Substitutions in a nanobody designed against a DUF1573 domain-containing protein

Target, a DUF1573 domain-containing protein from Winogradskyella sp.: MINGISSIMTSTNLLKRILRINIYIFSILYAITSCNSIDKYVSTIKINKDINLGIININDTVEKTLFIKNMSSVKLKINSIASSCECTLISFDNSLIKKNDSAYIRFQYIPESRGKFTKQIIIDANTKDPFTSINLTGEVY

Starting nanobody, numbered sequentially along the chain: QVQLVESGGGLVQVGGSLRLSCVVSGSVNFNFIVGWYRQAPGKRREMVADIGSDGSPLYAGSVKGRFTISRDNAKKTSYLQMNNVKPEDTGVYYCRLLSRPDYWGQGTQVTVSS

All structures and outcomes below are computational predictions, and none has been tested experimentally.

Mutant 1. G52R replaces a CDR2 glycine that only grazes target E63 and R106. Placed in the starting design, it shifts predicted binding very unfavorably. No reliable binding mode emerges, possibly because there is too little room for a long side chain.

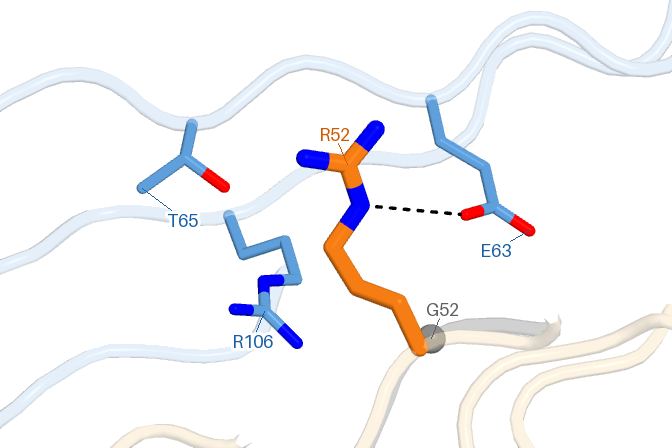
G52R near target E63, T65 and R106, with the old residue gray, the new one orange and target residues blue. These views use one predicted model apiece and draw its polar contacts as dashes; a bond that most other predictions lack is treated as absent in the text.

Mutant 2. D50E lengthens a CDR2 aspartate that hydrogen-bonds to target S91, rests against target Y104 and forms a salt bridge with target R106. Its predicted effect is to weaken binding greatly. The nanobody can no longer be placed with confidence. Since the charge is unchanged, the shorter reach of aspartate probably matters.

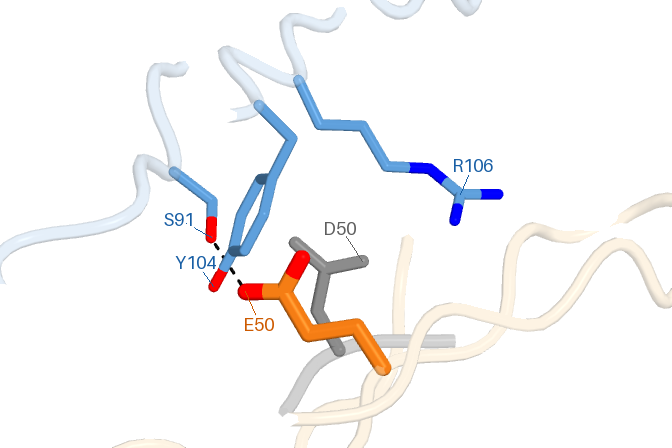
D50E with target S91, Y104 and R106.

Mutant 3. L58S replaces a CDR2 leucine lying against target T65, Y104 and R106. The change decreases predicted affinity. Serine still touches target Y104 and hydrogen-bonds to R106 but loses T65, while CDR1 and CDR3 contacts rearrange. The new polar bond apparently cannot replace the nonpolar coverage of leucine.

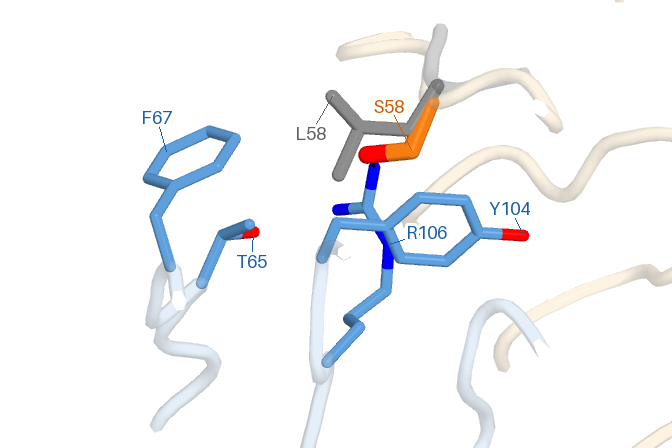
L58S with target T65, F67, Y104 and R106.

Mutant 4. G52E puts an acid in place of the glycine beside target E63 and R106. It yields a much looser binder in the prediction, with no dependable arrangement of the complex. Both charges fare badly here, which points to size more than electrostatics.

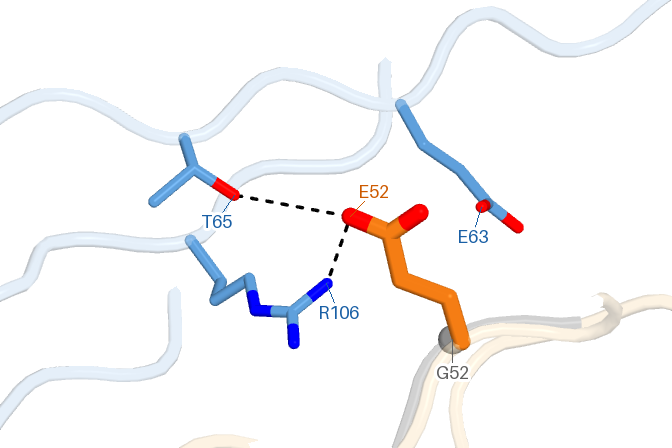
G52E with target E63, T65 and R106.

Mutant 5. G52P gives the same glycine, at the edge of target E63 and R106, a compact, rigid replacement. Modelled binding shifts unfavorably. Proline meets target R106, but binder S53 loses its hydrogen bonds to target E63, and binder D50 its contact with target Y104. The position seems to need the small size or backbone freedom of glycine.

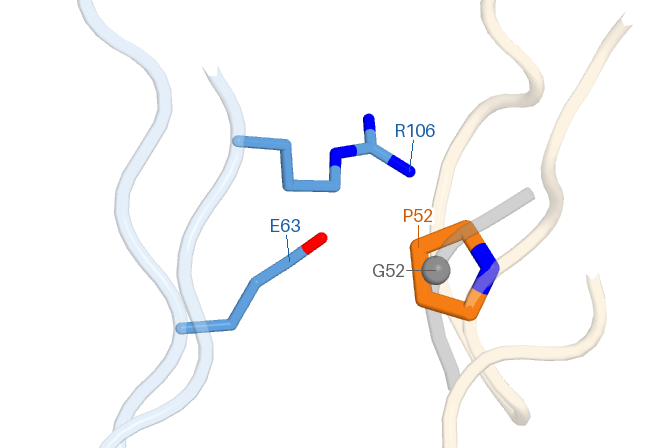
G52P with target E63 and R106.

Mutant 6. D102L makes a CDR3 aspartate hydrophobic where it has only marginal contact with target L89. The computed effect is to leave binding about as it is, and the starting design remains the current lead. Leucine engages target L89 no further, suggesting a peripheral position. Target S91 gains contact with binder M47 and loses its hydrogen bond to binder Y37.

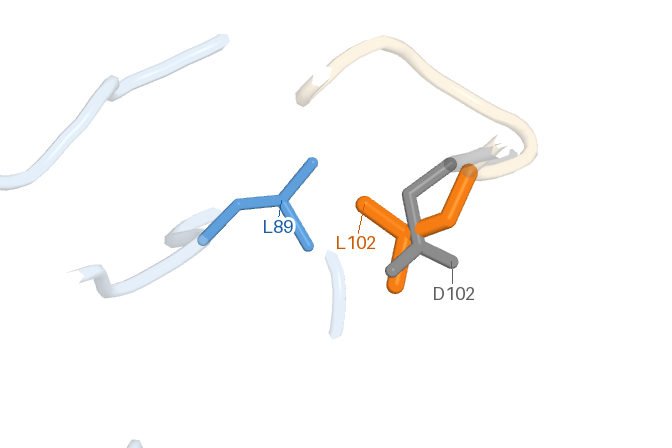
D102L with target L89.

Mutant 7. F32R replaces a CDR1 phenylalanine resting on target T61 and Q108. The change increases predicted affinity and is carried forward. Arginine keeps these contacts and adds a hydrogen bond to target T61, although binder M47 and D50 lose contact with target Y104. A long side chain with a polar tip may suit this polar patch better than an aromatic ring.

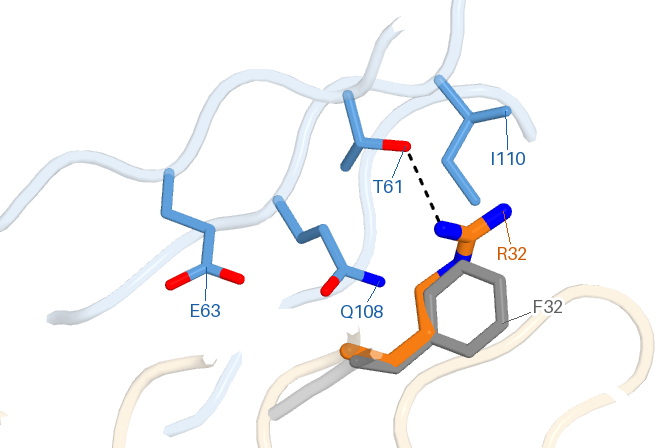
F32R with target T61, E63, Q108 and I110.

Mutant 8. R96K alters a CDR3 arginine that hydrogen-bonds to the backbone of target I90. Applied to the current lead, it yields a binder predicted to be tighter and is retained. Lysine makes no persistent target contact. Binder I33 now meets target F107, binder D50 regains target Y104, and the backbone of binder R45 bonds to target N94. Meanwhile, binder R32 loses its bond to target T61 and its contact with Q108, and binder Y37 its bond to target S91. The smaller residue may let the interface resettle, but the contacts do not clearly explain the gain.

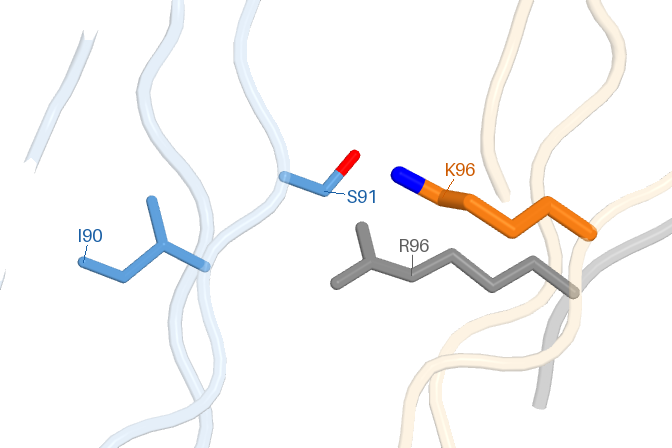
R96K with target I90 and S91.

Mutant 9. L98V shortens a CDR3 leucine that contacts target L89, I90 and S91. Placed in the current lead, it shifts predicted binding favorably and is kept. Valine touches only target L89, and binder R100 gains a salt bridge with target E112. Binder I33 picks up target S91 while losing its contact with target E63 and its backbone bond to Q108. Less bulk here may allow neighboring residues to seat better.

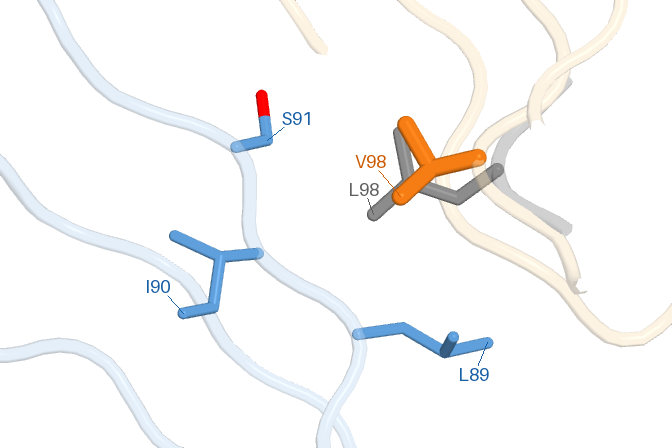
L98V with target L89, I90 and S91.

Mutant 10. S56D adds a charge at a CDR2 serine whose backbone and side chain hydrogen-bond to target R106. Its expected effect is to leave binding essentially unchanged, and it is not adopted. Aspartate keeps the backbone bond and forms a salt bridge with target R106, while binder R44 loses its bond to the backbone of target N94. Because binder D50 already pairs with target R106, another acid may add little.

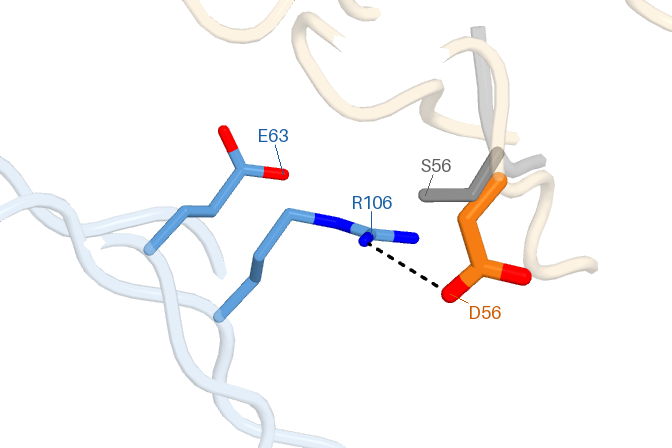
S56D with target E63 and R106.

Mutant 11. I33L moves the branch point of a CDR1 side chain nestled against target S91, R106, F107 and Q108. The change sharply decreases predicted affinity. Leucine trades target S91 for E63 and keeps the other contacts. The β-branched shape may be important, though so modest an exchange does not account for the size of the loss.

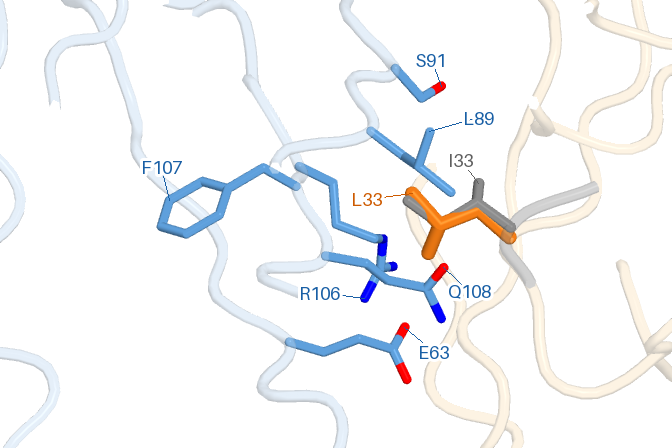
I33L with target E63, L89, S91, R106, F107 and Q108.

Mutant 12. L58I substitutes an isomer for the leucine covering target T65, Y104 and R106. It yields a looser binder as modelled. Isoleucine retains target Y104 and R106 but misses T65. Binder D50 gains a hydrogen bond to target Y104 and loses its packing against R106. As with serine, the missing reach to target T65 is a plausible cause, so hydrophobicity alone seems insufficient.

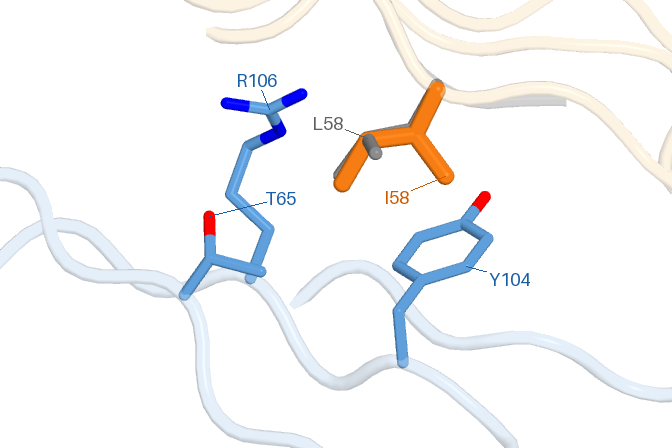
L58I with target T65, Y104 and R106.

Mutant 13. N31E replaces a CDR1 asparagine whose backbone hydrogen-bonds to target Q108. In the current lead, it shifts computed binding unfavorably. Glutamate only brushes target Q108, and binder R44 loses both its bond to target N94 and its proximity to the like-charged target K77. Loss of a backbone bond suggests that the new side chain repositions the loop.

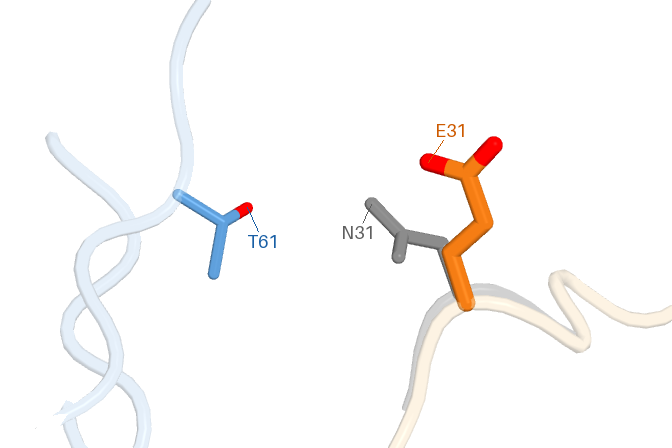
N31E with target T61.

Mutant 14. R100Y replaces a CDR3 arginine that lies against target E86 and L89, bonds to the E86 backbone and forms a salt bridge with target E112. Its predicted effect is to leave binding much as it is, so arginine stays. Tyrosine contacts and hydrogen-bonds to target E86 alone, which suggests that the salt bridge is replaceable.

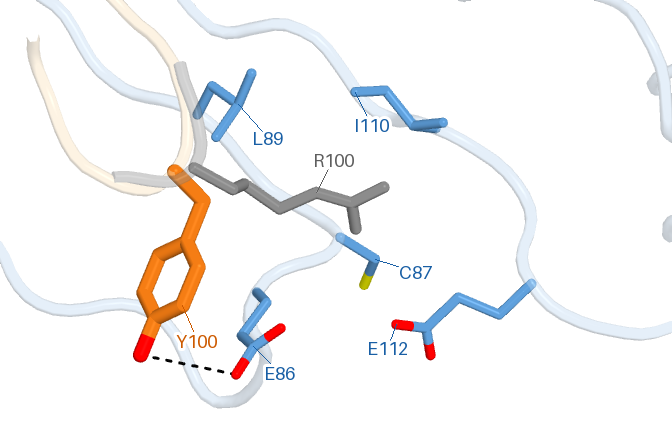
R100Y with target E86, C87, L89, I110 and E112.

Mutant 15. L58R introduces a positive charge where leucine spans target T65, Y104 and R106. The change greatly decreases predicted affinity. Arginine keeps target Y104, loses T65 and sits close to the positive R106. Binder R100 exchanges its salt bridge with target E112 for hydrogen bonds to target S83 and C85, and binder S53 bonds to target Q108. Repulsion probably compounds the loss of packing seen with serine and isoleucine.

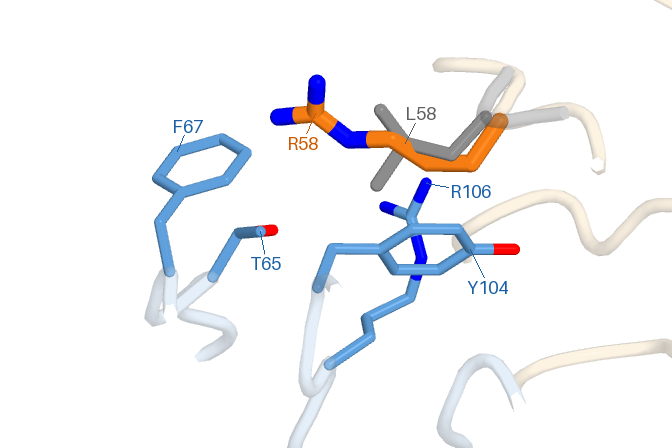
L58R with target T65, F67, Y104 and R106.

The best design, F32R/R96K/L98V, is predicted to bind far better than the starting nanobody, with a confidently modelled interface: QVQLVESGGGLVQVGGSLRLSCVVSGSVNFNRIVGWYRQAPGKRREMVADIGSDGSPLYAGSVKGRFTISRDNAKKTSYLQMNNVKPEDTGVYYCKLVSRPDYWGQGTQVTVSS

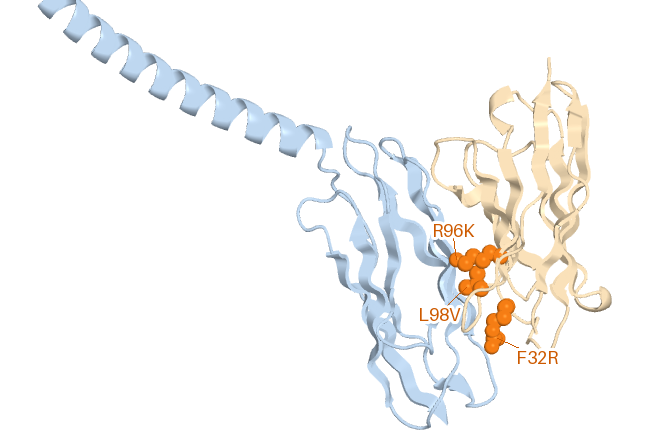
The final complex, with the target pale blue, the binder pale orange and the F32R/R96K/L98V side chains as orange spheres.

The predictions favor a binder that fits closely around target R106 and the adjacent strands. In CDR2, this means a short acid at binder position 50 to pair with that arginine, glycine at 52, and leucine at 58 to span target T65, Y104 and R106. In CDR1, they favor isoleucine at 33 against target S91, F107 and Q108, asparagine over glutamate at 31, and arginine over phenylalanine at 32. Binder S53 and S56 supply hydrogen bonds to target E63 and R106, and framework residues R44, R45 and M47, which are not varied, engage target N94.

In CDR3, the predictions prefer somewhat smaller side chains, lysine at 96 and valine at 98, even though these touch the target less. Binder positions 56, 100 and 102 tolerate the substitutions tried without benefit, so an extra salt bridge or hydrophobic residue need not improve predicted affinity. The changes most disfavored are long side chains at 52, a positive charge at 58, and even conservative changes of length at 50 or branching at 33.